# Fitting a helical minibinder to Chamaesiphon eIF-1/SUI1-like protein

A polar protein surface is hard to bind, because its groups already interact well with water and a partner must repay the cost of displacing it. This site on the translation initiation factor eIF-1/SUI1-like protein from Chamaesiphon posed that problem. It centred on a helix rich in polar and charged side chains, bordered by a small hydrophobic patch and a glycine-rich loop.

Target sequence: MAKDTNKIAYREFGDEEPEEEVTELPPNQHKLKIEVSRKGKGGKTVTIVSGFQVSSETLISLTKTLKNQCGAGGAMKDNTIEIQGDHRQKLLEIVTKLGYKAKLSGG

Starting minibinder, 71 residues: SRYEAVFAGYTDEERALYREGLLYDIEYIAARRTGKMSEEAKAFLAKNPKFFAIKKEIDARFDAVDAWENQ

Folding the sequences together gives this model.
């Protein structure tokens, strides 16, 4: 049976080559921008978090985390995360807790 | 919020496990490239092996419910 390996223990820190994407920048070296836009679906407000320099895998995990913590819909595109509604202050708090540097912008 | 339905069938303990675990999981994913992972994150993931199954299910529910509204 060639499929006995589905219980994988992660053991290879730093041994694998990164994807063709940018090297994962440490959170505290980021300069995130958090702003509100009214160009959401149907003119609805969305909050946009931009400036991530992380792998796609990390960005996917971040997007799910931010959606969950805000209790709102959202999506990612091009190292940018969009969350339905105006969640500027909450998103600032969450990304700061995760170690990112961020500023509220626009407006 | 309509997103509360994604937690249907999970206990308060499982929901708390999910929310706390998401924060550690981001660190876990990043550690594959940084080579650094806190002892807290290692301990949490080792102590809570069910987290990944809960995360997979709830994340899929989130994605299915709201993909419609984000397009």
């Amino acid at each position: 049976m060639a499929k006995d390996t589905n219980k994988i223990a992660y053991r290879e820190f730093g041994d694998e080559e990164p994807e063709e994407e940018v090297t994962e920048l440490p959170p505290n070296q980021h300069k995130l921008k958090i702003e509100v836009s009214r160009k959401g679906k149907g003119g609805k407000t969305v909050t946009i978090v931009s400036g991530f320099q992380v792998s796609s895998e990390t960005l996917i995990s971040l997007t799910k985390t931010l959606k969950n913590q805000c209790g709102a819909g959202g999506a990612m595109k091009d190292n940018t995360i969009e969350i339905q509604g105006d969640h500027r202050q909450k998103l600032l708090e969450i990304v700061t807790k995760l170690g990112y540097k961020a500023k509220l912008s626009g407006g | 919020s309509r997103y509360e339905a994604v937690f249907a069938g999970y206990t308060d303990e499982e929901r708390a496990l999910y929310r706390e675990g998401l924060l550690y999981d981001i660190e876990y994913i990043a550690a594959r490239r940084t080579g650094k992972m806190s002892e807290e994150a290692k301990a949490f993931l080792a102590k809570n092996p069910k987290f990944f199954a809960i995360k997979k299910e709830i994340d899929a529910r989130f994605d299915a419910v709201d993909a419609w509204e984000n397009q």

All structures and binding outcomes described here were computed, and none was measured in an experiment. Each step introduced mutations into the template, meaning the best design so far. Mutations always refer to the binder.

At the start, binder helix 2 laid Leu22, Leu23 and Ile26 across a target surface that included Thr65, Leu62 and Leu98, while binder Arg32 and Arg33 paired with target Glu57. On binder helix 4, Asp63 and Asp66 formed salt bridges with target Lys64 and Lys67, respectively.

## Step 1: Phe7Pro, Ala31Arg, Asp59Asn

Predicted affinity fell with Phe7Pro, Ala31Arg and Asp59Asn, so the starting design remained the template. Binder Asp59 had rested against target Lys64, Phe7 had grazed target Asn68, and Ala31 had no regular partner. The variant could not be placed reliably, leaving its contacts unknown. Removing a negative charge beside a lysine may have hurt, as may putting proline, which lacks a backbone NH, into helix 1.

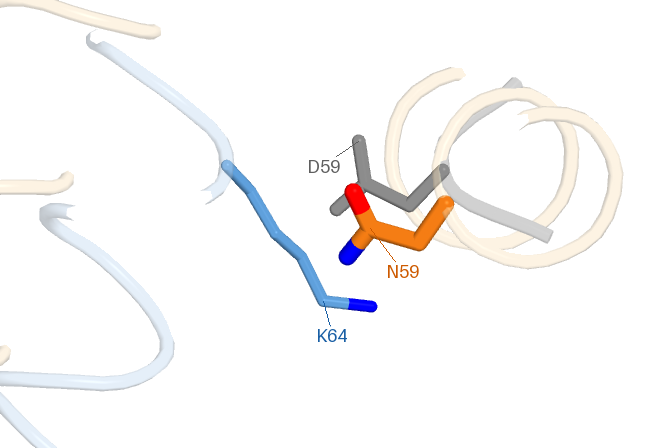
Asp59Asn is overlaid on the template's pose near target Lys64, with the old side chain gray, the new one orange and target residues blue. The close-ups each come from a single predicted structure, whose polar contacts are dashed; only those that persist from model to model count as bonds in the text.

## Step 2: Leu23Ile, Asp25His, Asn70Tyr

Leu23Ile, Asp25His and Asn70Tyr left predicted affinity essentially unchanged and were not kept. In helix 2, Ile23 retained target Leu98 but lost Lys97, and His25 brushed target Ser61 as aspartate had. Near the binder's end, Tyr70 gave up a faint contact with target Gln84, while binder Gln71 met target Lys41. These small exchanges may have balanced out.

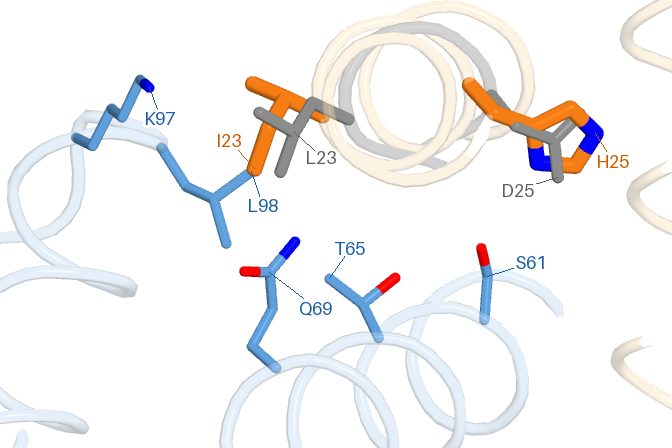
Leu23Ile and Asp25His are shown with target Ser61, Lys97 and Leu98.

## Step 3: Phe7Leu, Ile29Val, Arg33Lys

The predicted effect of Phe7Leu, Ile29Val and Arg33Lys was neutral, and the template stood. Binder Leu7 stayed peripheral, and Val29 kept target Glu57 while trading Thr58 for Ser61. Binder Lys33 only skimmed target Ser55 and Glu57, losing the arginine's salt bridge, and binder Tyr3 lost its hydrogen bond to target Gly73. Neither bond appeared essential here, perhaps partly because binder Arg32 still paired with target Glu57.

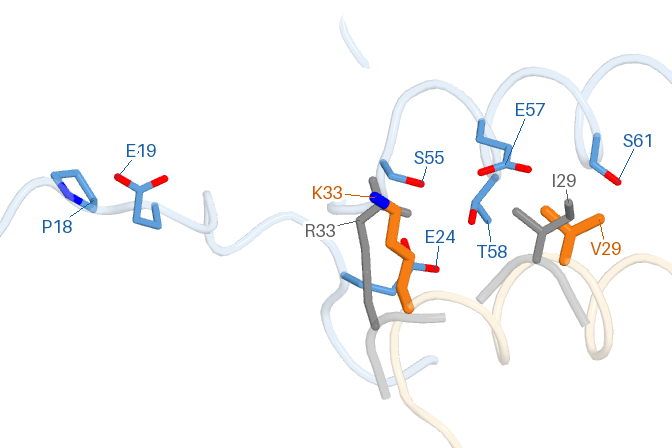
Arg33Lys and Ile29Val appear with target Glu24, Ser55, Glu57, Thr58 and Ser61.

## Step 4: Tyr3Ser, Ala30Arg, Ala31Trp

Tyr3Ser, Ala30Arg and Ala31Trp were predicted to impair binding and were dropped. Binder Tyr3 had covered the target's Gly71–Ala72–Gly73 loop, whose exposed backbone suits a flat ring, and binder Ala30 had touched target Glu24. No dependable complex emerged. Serine may have covered too little, or the bulky additions may have crowded helix 2.

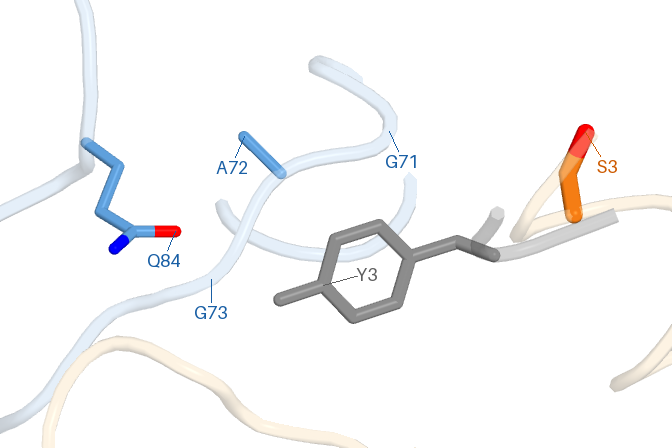
Tyr3Ser is overlaid on the template's pose beside target Gly71, Ala72 and Gly73.

## Step 5: Ile26Pro, Leu45Phe, Phe62Thr

With Ile26Pro, Leu45Phe and Phe62Thr, predicted affinity rose sharply, and this variant became the template. Binder Pro26 kept target Ser61 and Leu62 but released Thr65 and Leu98. Nearby, binder Arg19 gained a hydrogen bond to the backbone of target Asn68, the backbone of binder Leu22 bonded to target Thr65, and binder Leu23 reached target Gln69.

In a helix, the NH of residue 26 would normally bond to the carbonyl of residue 22. Proline cannot do this, so it plausibly freed that carbonyl for the target's threonine hydroxyl. Its contribution was not isolated, however. Phe45, in helix 3, made no lasting target contact, and Thr62 exchanged packing on target Asn68 for a light touch on Lys67. Binder Tyr3 also lost most of its hold on the target loop.

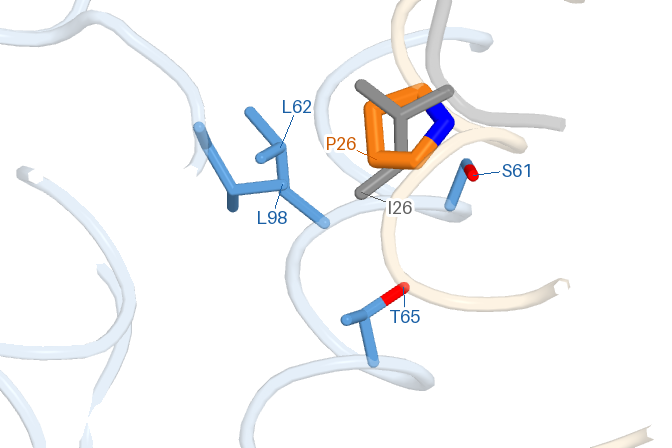
Ile26Pro is shown among target Ser61, Leu62, Thr65 and Leu98.

## Step 6: Tyr3Ala, Arg19Leu, Asp66Glu

Tyr3Ala, Arg19Leu and Asp66Glu made the design far less likely to bind, by the model, and were set aside. The binder adopted a different pose. Where Arg19 had bonded to target Asn68 and Gln69, Leu19 lay against target Ile94, Lys97 and Leu98. Binder Glu66 kept the bridge to target Lys67 and touched Lys64, while Ala3 scarcely reached the target. Losing the ring while adding a hydrophobic side chain elsewhere may have encouraged the rearrangement.

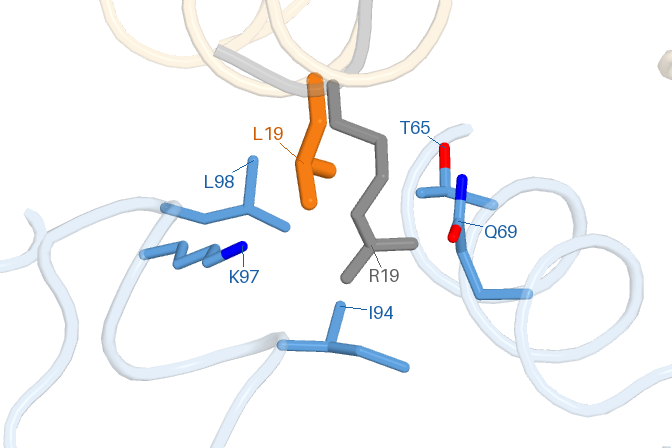
Arg19Leu appears with target Gln69, Ile94, Lys97 and Leu98, with the old binder laid onto the new pose.

## Step 7: Asp12Pro, Thr62Phe, Asp66Glu

Predicted affinity decreased with Asp12Pro, Thr62Phe and Asp66Glu, leaving the step 5 template in place. The restored Phe62 met target Asn68 and Gly71, Glu66 maintained the bridge to target Lys67, and binder position 12 stayed off the interface. As the pose shifted, binder Tyr18 gained a hydrogen bond to target Asn68, but those acquired by binder Arg19 and Leu22 in step 5 disappeared. Their loss may have outweighed the gains.

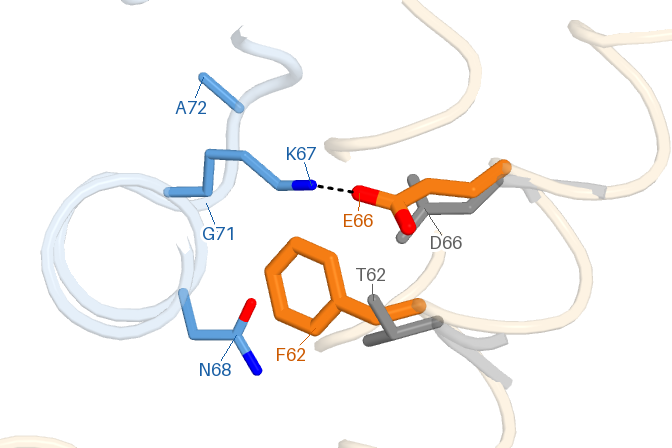
Thr62Phe and Asp66Glu are shown near target Lys67, Asn68 and Gly71, with the old binder laid onto the new pose.

## Step 8: Arg19His, Leu22Ile, Asp59Asn

Arg19His, Leu22Ile and Asp59Asn had a strongly negative predicted effect and were discarded. In the template, Arg19 had bonded to target Asn68 and Gln69, Leu22 had nestled against target Thr65 and Asn68, and Asp59 had bridged to target Lys64. The variant's placement was uncertain. Shorter reach at 19, branching near the backbone at 22 and lost charge at 59 were all possible causes.

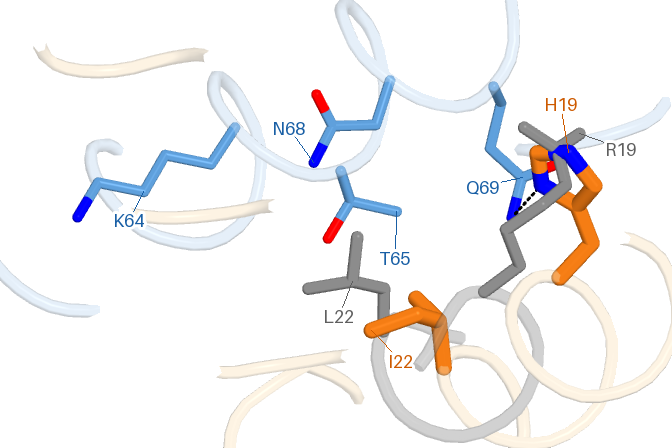
Arg19His and Leu22Ile appear with target Lys64, Thr65, Asn68 and Gln69.

## Step 9: Arg19Leu, Thr62Phe, Asp66Glu

Together, Arg19Leu, Thr62Phe and Asp66Glu were predicted to improve binding greatly, and all were carried into a new template. Binder Leu19 kept the backbone hydrogen bond with target Gln69, and Phe62 lay against target Lys67 and Asn68. Glu66, one methylene longer than aspartate, held the bridge to target Lys67 while reaching Gly73 and bonding to the backbone of Gly74. In the shifted pose, binder Tyr3 returned to target Gly71 and Ala72, and binder Tyr18 bonded to target Asn68, although binder Leu23 left target Gln69.

Each mutation had already appeared in a losing combination. Unlike step 6, this design had aromatic rings at 3 and 62. Unlike step 7, it had Leu19, lacked Pro12 and preserved the bond to target Thr65. The value of each side chain seemed to depend on its company.

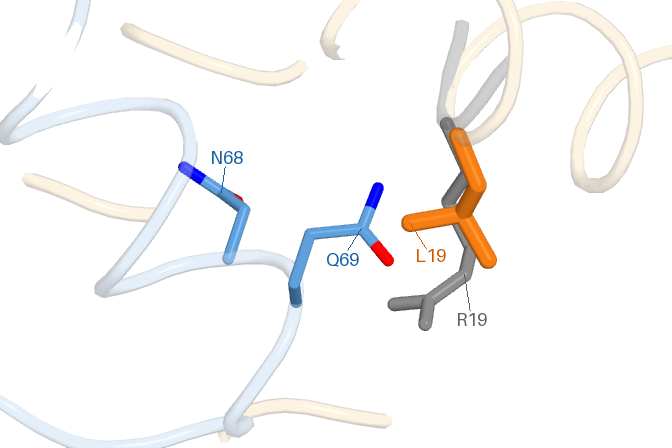
Arg19Leu is shown beside target Asn68 and Gln69.

## Step 10: Tyr3Gln, Leu19Asn, Asp59Glu

Predicted affinity fell steeply with Tyr3Gln, Leu19Asn and Asp59Glu, so the step 9 template stayed. Binder Tyr3 had covered target Gly71 and Ala72, Leu19 had made a backbone bond with target Gln69, and Asp59 had only grazed target Lys64 and Asn68. No trustworthy pose was found, but replacing a ring and a leucine with amides may have removed useful nonpolar surface.

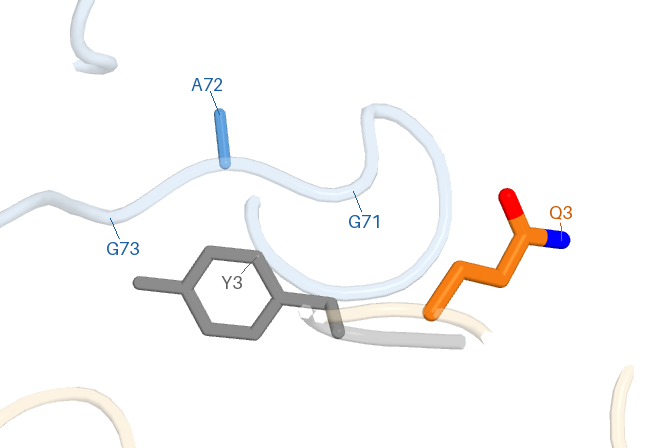
Tyr3Gln is overlaid on the template's pose near target Gly71, Ala72 and Gly73.

## Step 11: Leu22Met, Leu23His, Arg33Tyr

Leu22Met, Leu23His and Arg33Tyr brought a large decrease in predicted affinity and were not retained. Binder Met22 kept its backbone bond to target Thr65 but traded Asn68 for Lys64, and the more polar His23 lost target Leu98. Tyr33 preserved packing on target Val22, Glu24 and Ser55, yet offered Glu57 a hydrogen bond in place of a salt bridge. The pose shifted and helix 4 lost some packing, so the cost was probably shared.

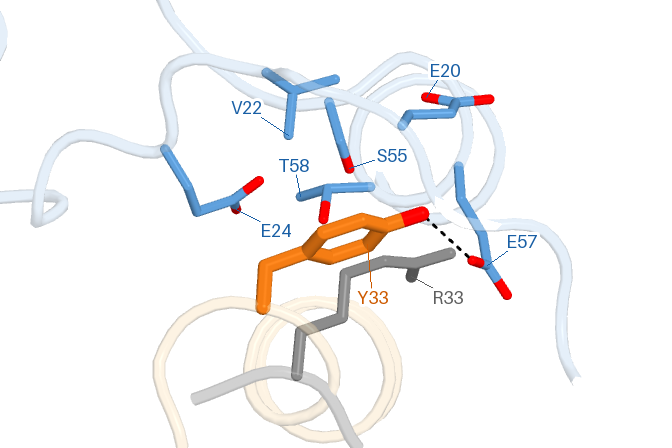
Arg33Tyr appears among target Val22, Glu24, Ser55 and Glu57.

## Step 12: Tyr3Arg, Leu19Pro, Leu22Val

By the model, Tyr3Arg, Leu19Pro and Leu22Val made binding much less likely, and the template was unchanged. The old residues had engaged the target's glycine-rich loop, Gln69, Thr65 and Asn68, while the new contacts could not be established. Proline may have distorted this part of helix 2, valine may have been too short, or the ring may have been missed.

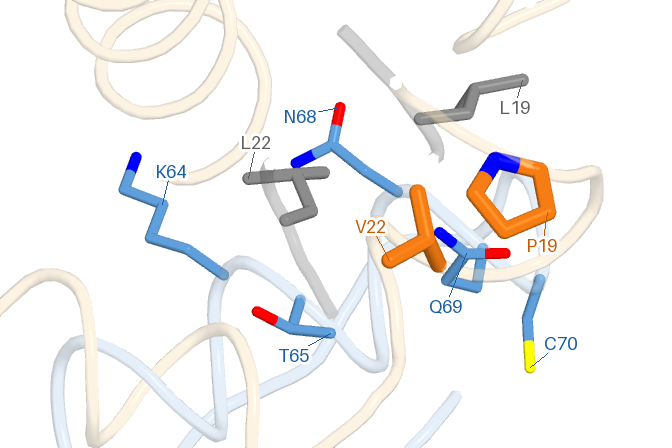
Leu22Val and Leu19Pro are overlaid on the template's pose by target Thr65, Asn68 and Gln69.

## Step 13: Asp25Ala, Asp63Lys, Glu66Asp

Asp25Ala, Asp63Lys and Glu66Asp were predicted to impair binding severely and were rejected. Without a reliable pose, only the old contacts offered clues. Alanine could not reproduce Asp25's hydrogen bond to target Ser61, and Lys63 put a positive charge where an acid had paired with target Lys64. Asp66 had served earlier templates but might have fallen short of target Gly74.

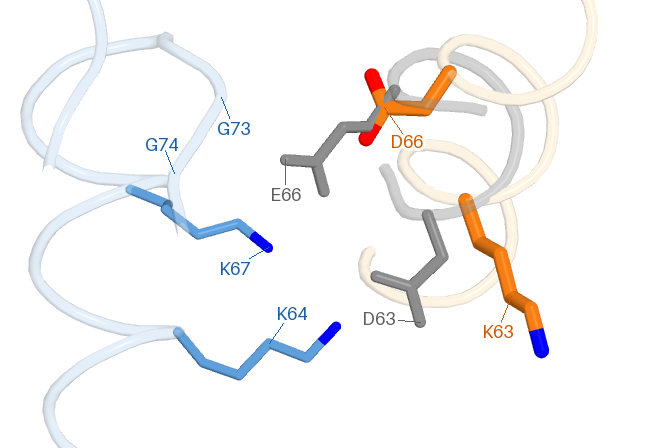
Glu66Asp and Asp63Lys are overlaid on the template's pose near target Lys64, Lys67 and Gly74.

## Step 14: Tyr3Glu, Leu23Ile, Asp25Glu

Predicted affinity held roughly steady with Tyr3Glu, Leu23Ile and Asp25Glu, which were not adopted. Binder Glu3 left the target loop, Ile23 kept target Lys97 but lost Leu98, and Glu25 gave up the hydrogen bond to target Ser61. In the shifted pose, binder Arg2, Leu19 and Pro26 picked up packing on target Ala72, Gln69 and Leu98, respectively. Neighbours apparently compensated, making even Tyr3 replaceable.

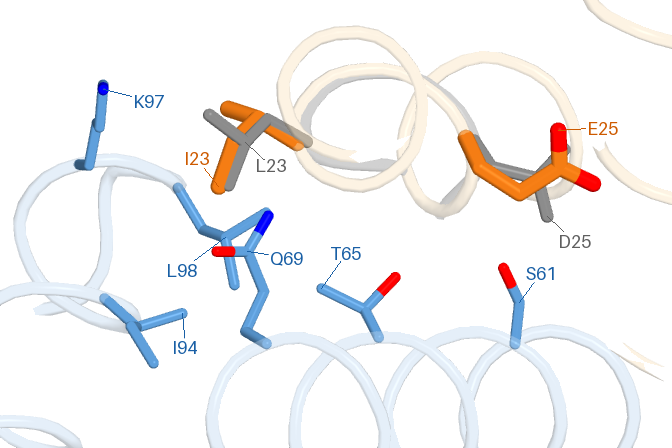
Leu23Ile and Asp25Glu are shown with target Ser61, Thr65, Lys97 and Leu98.

## Step 15: Arg33Tyr, Asp59Arg, Asn70Asp

The predicted effect of Arg33Tyr, Asp59Arg and Asn70Asp was negative, so the template remained. Binder Tyr33 abandoned arginine's network around target Ser55 and Glu57 and rested on the target's own Pro26. Binder positions 59 and 70 lost their faint contacts. The pose also shifted, separating binder Leu22 from target Thr65, which may have added to the cost.

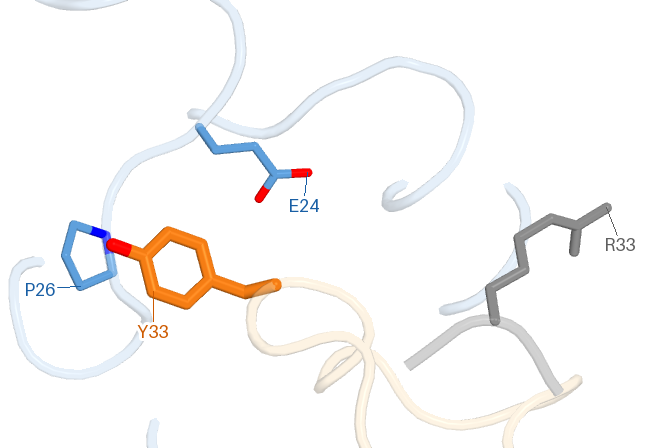
Arg33Tyr appears with target Glu24 and Pro26, with the old binder laid onto the new pose.

## Step 16: Asp25Ile, Ile29Gln, Glu66Lys

With Asp25Ile, Ile29Gln and Glu66Lys, predicted affinity decreased greatly, and none was kept. Binder Asp25 had bonded to target Ser61, Ile29 had leaned on target Glu57 and Ser61, and Glu66 had paired with target Lys67. The variant found no convincing placement. Repulsion between the lysines was a plausible cause, though inseparable from the helix 2 changes.

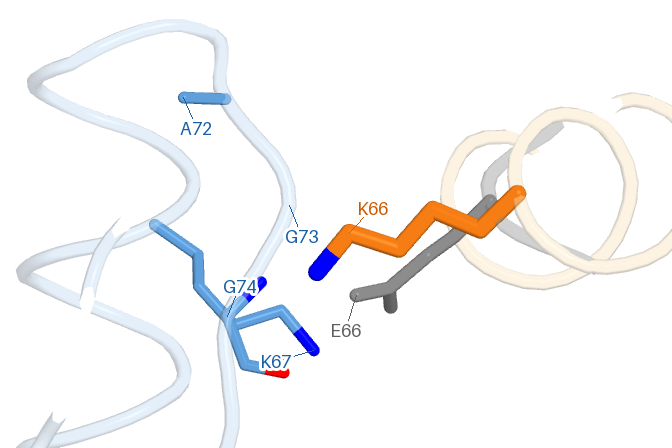
Glu66Lys is overlaid on the template's pose beside target Lys67, Gly73 and Gly74.

## Step 17: Tyr3Phe, Leu22Ile, Asp63Glu

Tyr3Phe, Leu22Ile and Asp63Glu lowered predicted affinity and were not carried forward. Binder Phe3 still covered the target loop, but Ile22 moved from target Thr65 and Asn68 to Gln69, and Glu63 lost the bridge to target Lys64. The shift also broke binder Arg32's bridge to target Glu57. Even with similar chemistry, side-chain shape and length seemed to matter.

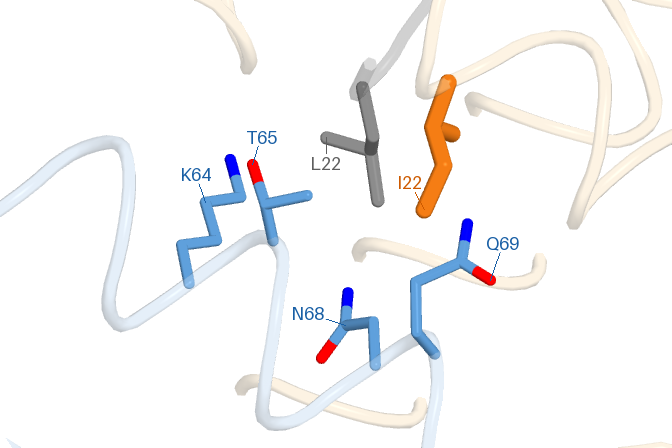
Leu22Ile is shown with target Lys64, Thr65, Asn68 and Gln69.

## The resulting design

The best design came from step 9, with predicted affinity far above that of the start. It carried Arg19Leu, Ile26Pro, Leu45Phe and Asp66Glu, position 62 having returned to phenylalanine, and its interface was modelled with confidence.

Final sequence: SRYEAVFAGYTDEERALYLEGLLYDPEYIAARRTGKMSEEAKAFFAKNPKFFAIKKEIDARFDAVEAWENQ

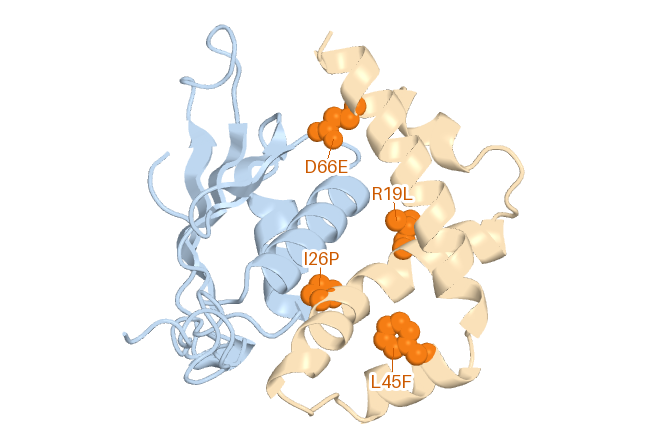
The whole final complex shows the target in pale blue and the binder in pale orange, with side chains that differ from the start as orange spheres.

## What this target wants from a binder

The predictions favored a binder helix 2 fitted closely to the target's polar helix. Leu22 and Pro26 formed its centre, with a backbone bond to target Thr65. They were supported by Tyr18 on target Asn68, leucine at 19 in the final combination, and aliphatic side chains at 23 and 29. Positive residues at binder positions 32 and 33 suited target Glu57.

On helix 4, the predictions favored Phe62 against target Lys67 and Asn68, aspartate at 63 for target Lys64, and glutamate at 66 to reach both target Lys67 and Gly74. A ring at binder position 3 suited the glycine-rich loop but was not indispensable.

The changes to avoid, by the model, were lysine at binder position 63 or 66, tyrosine at 33, and replacement of Leu22 or Asp59. Each was tried only alongside other mutations, so these warnings rested on combinations and did not establish the effect of any single residue.